Target, a bacterial DUF4258 domain-containing protein: MTVKVHPHARERMRERGASENQVMKTVETGERFPAKFGRSGFRRNFVFDGVWRGKEYKTKQIEVYGVEEAANFIVISVVVKYF

Starting antibody Fv, each chain numbered sequentially: VH: EVQLVESGGGLVQPGGSLRLSCAASGFTLSAFSTNWVRQAPGKGLEWVGEIIRQTGIATTHYAESVKGRFTISRDDSKNSLYLQMNSLKTEDTAVYYCARLNLFSSLFPNDDLAKDPWGQGTTVTVSS VL: DIVMTQTPLSLSVTPGQPASISCKSSQSLLDPDIGNLLNWVLQKPGQSPQRLIYEVSNRDSGVPDRFSGSGSGTDFTLKISRVEAEDVGVYYCMQYLEPRTFGQGTKLEIK

Co-folded model of the target and the binder:
């Protein structure tokens, strides 16, 4: 299944600190779950050990939401959490 | 060329059952959101239901007016969509269309992937 | 259910004149992740429905540029800058945020 990123989701990835590589790895290897409005969700933790907006965190969790259409998984939303 | 062709319409009594078929050609049906839409005589379009793929499995949704009575299914080996209609009522009298209703046509430069083809429709008459 | 209300329900237009169709939804069609989920569908006399405009303002292939769509949130408009005889039919707006519903339709006729 080919992964495509919707233009709106790509803009939000930058704002929220998610790289394309992290999004792809989340879809490939993350925990899969059903989401609202027929969407599919994927969740994965990453080692961060860094600073985000002035605070230190050890873990970055990425949630990727998308739909399957035309034999693609289309990423429409990305949620990033720091711990 | 992408096409959808409905069949199986006919005359049926209230309380009866009927199964509609929709054969797809030129694209893989299971890769898209595929839908049933109906049009009662002299009336507008009414969405009936859909089958989509969510988390790798088929998921169906229905309009409240048909929930519990109608079932959508798909046979991937025949590239066909079905509508099983049970407990039919006179208000179910309509032309029934199958349609591909894409969410993201702007993301697919191939015109065939960007289209929302509709079938020609099949007529269901529920009458005593 | 999201209710879609079209106005007017009927239009009679002299060829070459503009036409405008309004579509209002009972709740915002703006998905925060993917934008406004609204299409326009045309059903010409004796034919199956066909998509005309997708994602508010994008014309389908082969649709003349005299057709334009606009709007956001709850208010959407389809405009035809110069109506031609081939434009006759019934125009529906369709929301596809949750699940899918159509407006009542606007019948366009030539005067």
């Amino acid at each position: 299944m080919t992964v495509k990123v919707h233009p709106h989701a790509r803009e939000r990835m930058r704002e929220r600190g998610a790289s394309e590589n992290q999004v792809m790895k989340t879809v490939e290897t993350g925990e899969r779950f059903p989401a609202k409005f027929g969407r599919s969700g994927f969740r994965r933790n990453f080692v961060f050990d860094g600073v985000w907006r002035g605070k230190e965190y050890k873990t970055k969790q990425i949630e990727v939401y998308g739909v399957e259409e035309a034999a693609n998984f289309i990423v429409i939303s990305v949620v990033v959490k720091y711990f | 060329e992408v096409q959808l062709v409905e069949s199986g319409g006919g005359l049926v009594q209230p309380g009866g059952s009927l199964r509609l078929s929709c054969a797809a050609s030129g694209f893989t049906l299971s890769a898209f959101s595929t839908n049933w839409v109906r049009q009662a005589p002299g009336k507008g379009l009414e969405w009936v239901g859909e089958i989509i793929r969510q988390t790798g499995i088929a998921t169906t949704h229905y309009a409240e007016s048909v929930k519990g009575r109608f079932t959508i299914s798909r046979d991937d080996s025949k590239n066909s969509l079905y509508l099983q209609m049970n407990s039919l009522k006179t208000e179910d009298t309509a032309v029934y269309y199958c349609a591909r209703l894409n969410l993201f046509s702007s993301l697919f430069p191939n015109d065939d992937l960007a289209k929302d083809p509709w079938g020609q429709g099949t007529t269901v008459t529920v009458s005593s | 259910d999201i209710v879609m209300t079209q106005t007017p329900l009927s239009l009679s237009v002299t060829p070459g004149q503009p036409a405008s169709i309004s579509c209002k939804s009972s709740q915002s069609l703006l998905d925060p992740d993917i934008g406004n989920l609204l299409n326009w569908v045309l059903q010409k006399p004796g034919q199956s429905p066909q998509r005309l405009i997708y994602e508010v303002s994008n014309r389908d292939s082969g649709v003349p540029d005299r057709f334009s769509g606009s709007g956001s949130g709850t208010d959407f408009t389809l405009k035809i800058s110069r109506v031609e005889a081939e434009d006759v039919g019934v125009y529906y707006c369709m929301q596809y945020l949750e699940p899918r519903t159509f407006g009542q339709g606007t019948k366009l006729e030539i005067k």

Every structure and binding effect here is computed by a predictive model rather than measured.

## Step 1: CDR-H3 and L1

The substitutions are VH Leu107 to Lys and Phe108 to Tyr, both against target Ile74, and VL Asp31 to Tyr, replacing a salt-bridge partner of target Arg39. Predicted affinity is essentially unchanged, so the starting design stays. Neither new VH residue holds a steady contact, but VL Tyr31 meets target Phe37, Arg39 and Ile76, perhaps compensating.

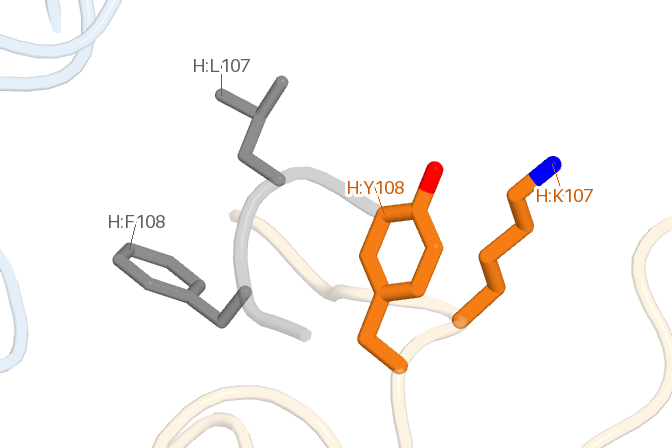
VH Leu107 to Lys and Phe108 to Tyr, overlaid on the new pose, with old side chains gray, new ones orange and target residues (none near enough here) blue. In every panel, a dashed line is a polar contact in that particular model; the text counts only contacts that most of the models share.

## Step 2: CDR-H2, H3 and L3

VH Thr55 to Ala, VH Asn102 to Leu and VL Glu98 to Asp alter residues touching, respectively, the target's Phe33, Pro34 and Ser40, its Glu69, and its Phe37. The modelled interface improves, and all three are kept. VH Ala55 adds target Arg32, the other two keep their partners, and VL Leu97 reaches target Phe37. Smaller or less polar side chains may fit more snugly.

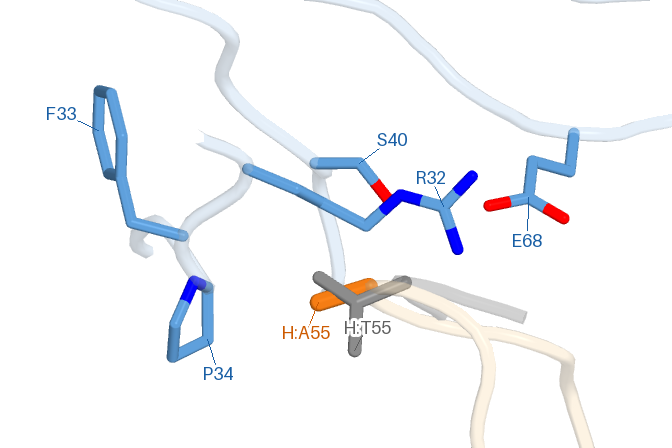
VH Thr55 to Ala, with target Arg32, Phe33 and Pro34.

## Step 3: CDR-H2, H3 and L1

This step combines VH Gln54 to Met, VH Phe104 to Lys and VL Asp33 to Leu. On the target, the glutamine hydrogen-bonds to the Ala35 and Arg39 backbone, the phenylalanine covers His6, Val67, Ile74 and Ile76, and the aspartate pairs with Arg12. Predicted affinity decreases sharply. No reliable pose emerges; plausibly, two polar anchors vanish while a charge lands on a hydrophobic patch.

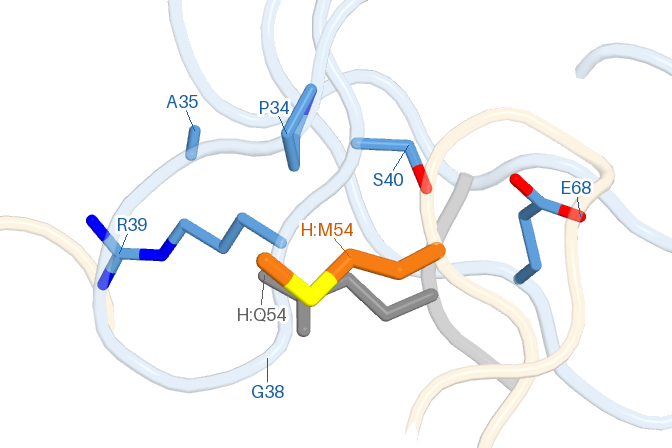
VH Gln54 to Met, with target Ala35 and Arg39.

## Step 4: CDR-H2 and L1

VH Gln54 to Asn and VL Asp33 to Arg revisit those anchors, alongside VH Ala55 to Tyr, next to target Arg32 through Pro34. The variant is a poorer predicted binder. The shorter VH Asn54 switches hydrogen-bond partners, and VH Tyr55 leaves target Phe33 and Pro34. VL Arg33 loses the salt bridge and is probably repelled by nearby target Arg39.

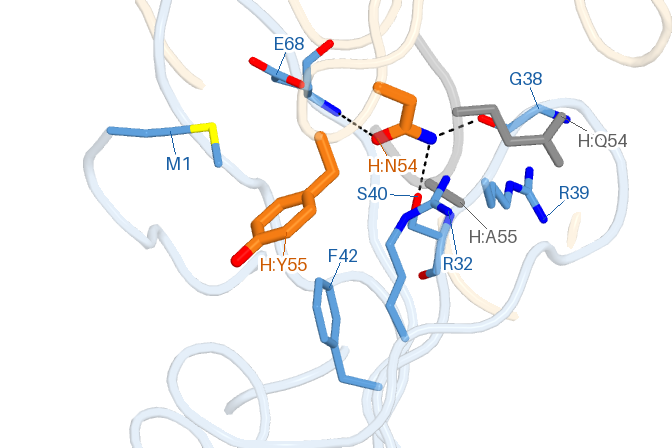
VH Gln54 to Asn and Ala55 to Tyr, with target Arg32, Ser40 and Phe42.

## Step 5: CDR-H3

VH Leu103 to Arg and Phe104 to Val change neighbors that both touch target Val67 and bond through their backbones to target Glu69. The pair is predicted to strengthen binding greatly and is carried forward. Those bonds persist, VH Arg103 adds one to the target's Gly38 backbone, and VH Val104 retains target Val67 and Ile74. Arginine likely suits this spot because its stem packs while its tip reaches the loop, though either substitution could drive the gain.

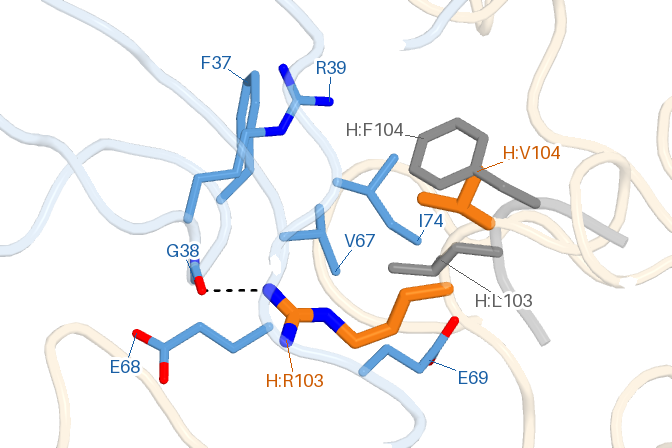
VH Leu103 to Arg and Phe104 to Val, with target Gly38, Val67 and Glu69.

## Step 6: CDR-H1, L1 and L3

Next come VH Phe32 to Tyr, VL Asp33 to Gln and VL Leu97 to Trp, at positions contacting target Ala70, Arg12 and Phe37, respectively. The modelled interface deteriorates. The larger aromatics find no new partners, and neutral VL Gln33 gives up the salt bridge, the likeliest cost.

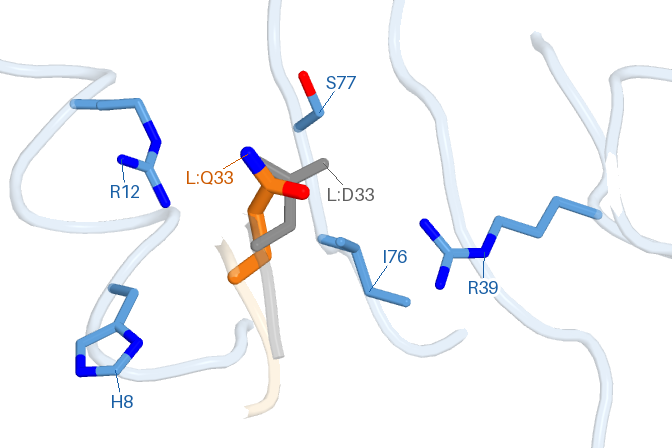
VL Asp33 to Gln, with target His8, Arg12 and Ser77.

## Step 7: CDR-H1 and H2

VH Ala31 to Asp and Ile52 to Arg replace residues resting on target Ala70 and Gly38, respectively. Predicted affinity decreases. VH Asp31 keeps its backbone hydrogen bond and adds target Ala71, but VH Arg52 only grazes target Phe37 and Gly38, suggesting that compact isoleucine fits this loop better.

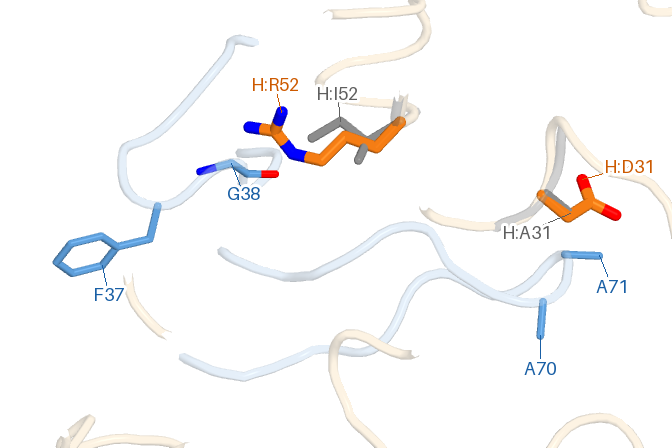
VH Ala31 to Asp and Ile52 to Arg, with target Gly38 and Ala70.

## Step 8: CDR-H1 and H3

VH Ala31 to Val, beside target Ala70, accompanies VH Val104 to Asn, over target Val67 and Ile74. Together they are predicted to weaken binding. VH Asn104 gains a hydrogen bond to target Glu69 but leaves Val67, and VH Arg103 loses target Gly38 and Val67. A polar group on this hydrophobic patch may unsettle its neighbor.

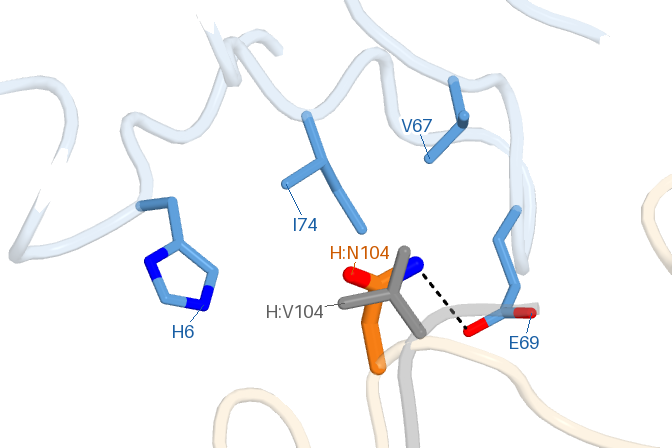
VH Val104 to Asn, with target Val67, Glu69 and Ile74.

## Step 9: CDR-L1 and L3

VL Leu37 to Asp changes a residue skimming target Arg39, and VL Leu97 to Ile one lying against target Phe37. The result is a far poorer predicted binder. Its pose is too uncertain for contacts to explain why.

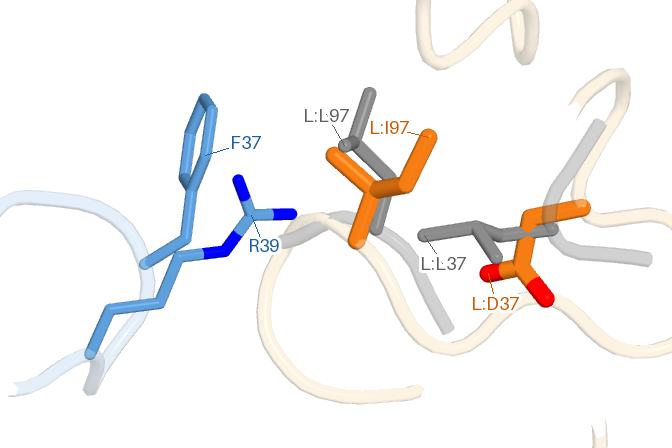
VL Leu37 to Asp and Leu97 to Ile, laid onto the earlier pose, with target Phe37 and Arg39.

## Step 10: CDR-H1, H2 and H3

VH Ala31 to Asp and Ile52 to Glu, at target Ala70 and Gly38, join VH Leu101 to Arg, which replaces a residue scarcely reaching target Glu69. Predicted affinity decreases steeply, leaving no trustworthy pose. Three new charges at nonpolar positions may disrupt the binder's loops.

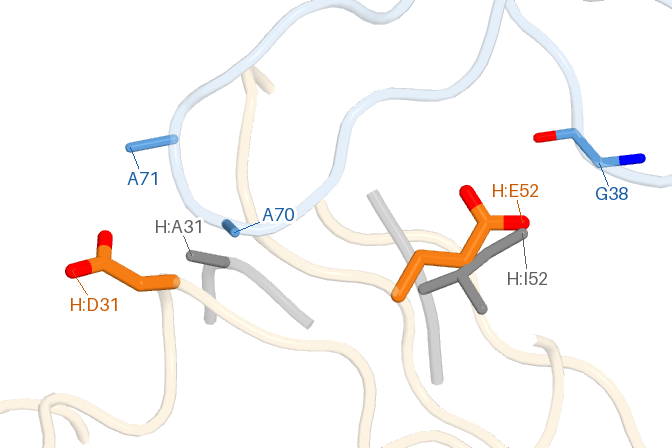
VH Ala31 to Asp and Ile52 to Glu, laid onto the earlier pose, with target Gly38 and Ala70.

## Step 11: CDR-H2 and L1

VH Gln54 to His alters the anchor on target Ala35 and Arg39, and VL Pro32 to His a residue whose backbone bonds to target Arg12. The modelled interface deteriorates. VH His54 preserves both hydrogen bonds, whereas VL His32 merely brushes target Arg12. Proline's rigidity may help position CDR-L1.

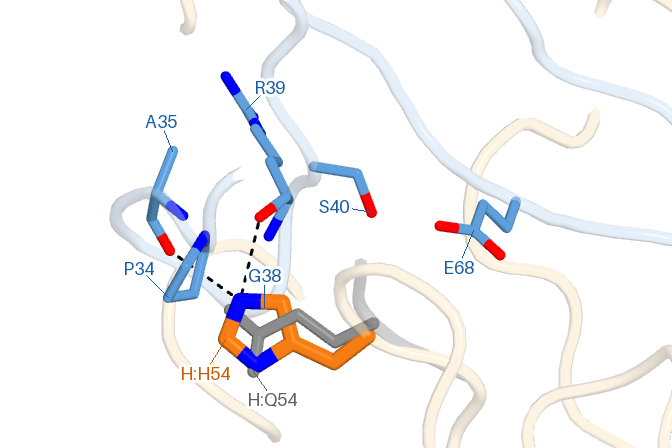
VH Gln54 to His, with target Pro34, Ala35 and Arg39.

## Step 12: CDR-H3

The substitutions are VH Val104 to Leu, Leu107 to Phe and Phe108 to Tyr. On the target, the old residues touch Val67 and Ile74; His6; and Glu69, Ala70 and Ile74, respectively. Predicted affinity increases, making this the best design so far. VH Leu104 adds target Ile76, VH Phe107 adds target Lys4 and Ile74, and VH Tyr108 hydrogen-bonds to target Glu69. Fuller hydrophobic coverage with a polar bond at its edge probably helps.

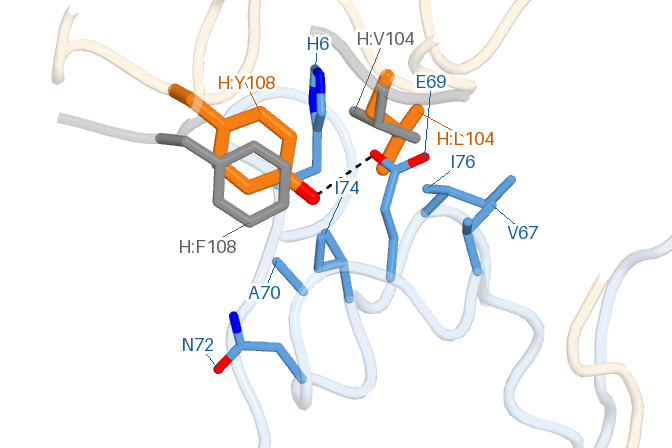
VH Val104 to Leu and Phe108 to Tyr, with target Glu69, Ile74 and Ile76.

## Step 13: CDR-H1, H3 and L3

VH Ala31 to Lys, VH Arg103 to Tyr and VL Leu97 to Ile affect contacts with target Ala70, Gly38 and Phe37, respectively. This combination is predicted to weaken binding. VH Tyr103 bonds to target Arg39 instead of Gly38, and VL Ile97 hardly reaches target Phe37, so the hold on that loop seems looser.

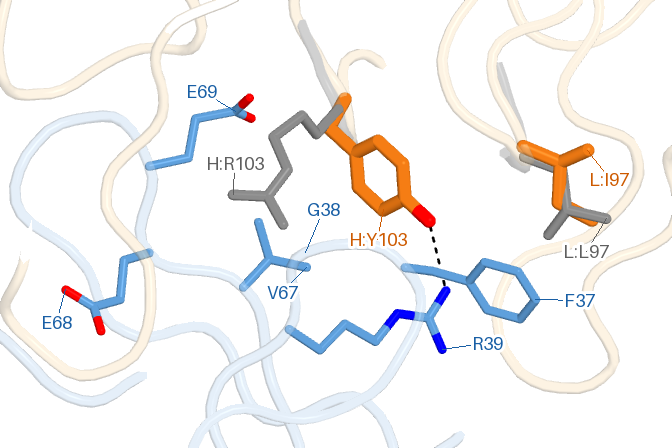
VH Arg103 to Tyr and VL Leu97 to Ile, with target Phe37, Gly38 and Arg39.

## Step 14: CDR-H3 and L1

VH Phe107 to Gln removes the ring spanning target Lys4, His6 and Ile74, while VL Ile34 to Val shortens a residue on target Ile76. The variant is a poorer predicted binder. VL Val34 keeps its contact, but VH Gln107 engages only target His6, where a new hydrogen bond apparently cannot replace the lost packing.

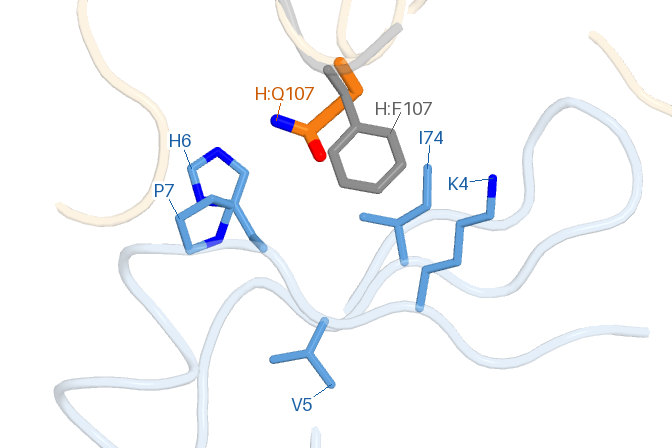
VH Phe107 to Gln, with target Lys4, His6 and Ile74.

## Step 15: CDR-H3

VH Phe107 to Val removes the same ring, this time with VH Leu101 to Arg, on the fringe of target Glu69. The modelled interface deteriorates severely. VH Arg101 forms no salt bridge, VH Val107 misses target Lys4, and VH Leu104 loses target Ile76 and its bond to Glu69. Both variants containing VH Arg101 fare very badly, hinting that it distorts CDR-H3, though it is never tested alone.

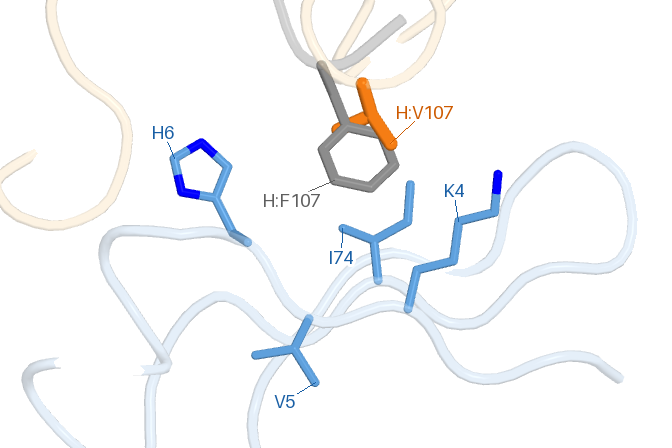
VH Phe107 to Val, with target Lys4, His6 and Ile74.

## Step 16: CDR-H2 and L3

VH Gln54 to Asp and Ala55 to His, both against target Pro34, come with VL Asp98 to Tyr, at target Phe37. Predicted affinity decreases. VH His55 and VL Tyr98 gain contacts, but VH Asp54 bonds only to target Ser40. Losing the glutamine's bonds to the target backbone may outweigh those gains.

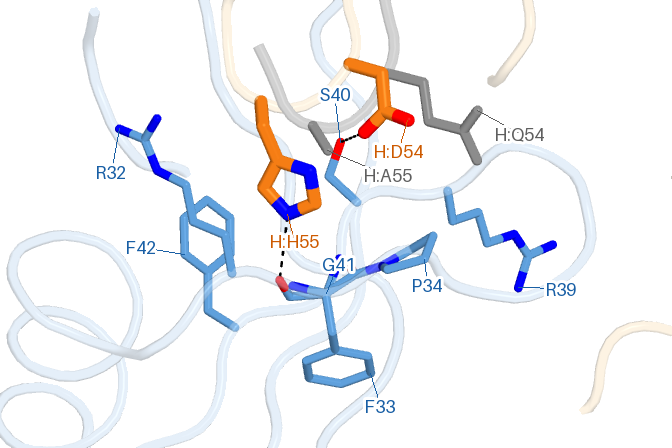
VH Gln54 to Asp and Ala55 to His, with target Phe33, Ser40 and Gly41.

## Step 17: CDR-H1, H2 and L3

VH Ala31 to Arg, VH Gln54 to Phe and VL Asp98 to Leu replace partners of the target's Ala70, its Ala35 and Arg39 backbone, and its Phe37. They are predicted to weaken binding greatly. VH Phe54 still packs but cannot form glutamine's hydrogen bonds, which may be why VH Ala55 slips off target Phe33 and Pro34.

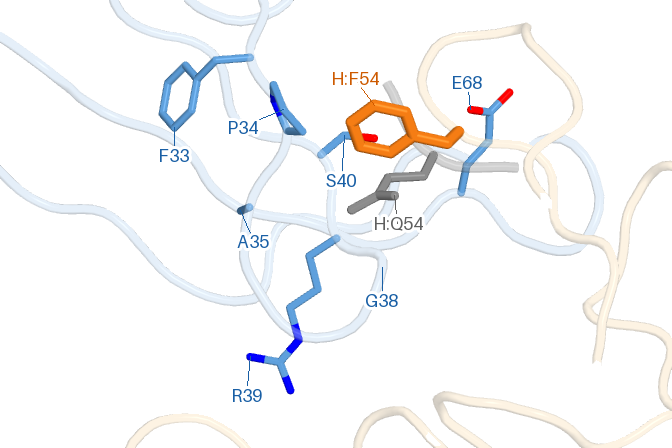
VH Gln54 to Phe, with target Pro34, Ala35 and Arg39.

## The resulting design

The overall best comes from step 12 and is a far better predicted binder than the start. It carries VH Ala55, Leu102, Arg103, Leu104, Phe107 and Tyr108, plus VL Asp98.

Final sequence: VH: EVQLVESGGGLVQPGGSLRLSCAASGFTLSAFSTNWVRQAPGKGLEWVGEIIRQAGIATTHYAESVKGRFTISRDDSKNSLYLQMNSLKTEDTAVYYCARLLRLSSFYPNDDLAKDPWGQGTTVTVSS VL: DIVMTQTPLSLSVTPGQPASISCKSSQSLLDPDIGNLLNWVLQKPGQSPQRLIYEVSNRDSGVPDRFSGSGSGTDFTLKISRVEAEDVGVYYCMQYLDPRTFGQGTKLEIK

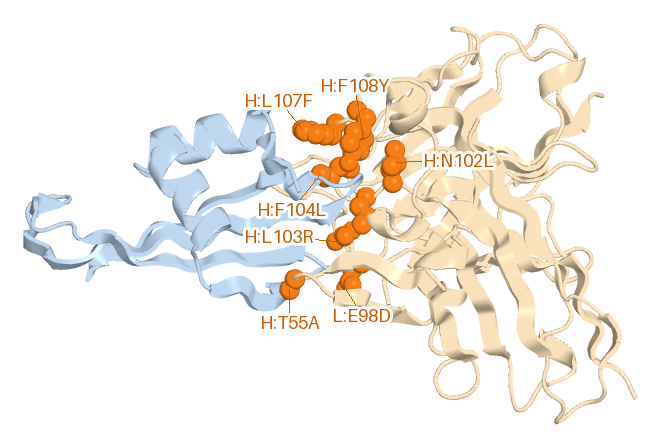
The final complex, with the target pale blue, the binder pale orange and substituted side chains as orange spheres.

## What the predictions favor

The predictions favor hydrophobic cover over target Val67, Ile74 and Ile76, with leucine at VH 104 and aromatics at VH 107 and 108. CDR-H3 backbone bonds and VH Tyr108 hold target Glu69 alongside.

The target backbone from Ala35 to Arg39 suits hydrogen-bonding side chains with enough reach, VH Gln54 and Arg103, supported by nonpolar VH Ile52, VH Ala55 and VL Leu97. Target Arg12 and Arg39 pair with acidic VL Asp33 and Asp31.

Because substitutions always come in groups, single-position preferences remain inferences. With that caution, the predictions favor avoiding polar residues at VH 104, new charges at VH 52, VH 101 or VL 37, and replacement of VH Gln54, VL Pro32 or VL Asp33.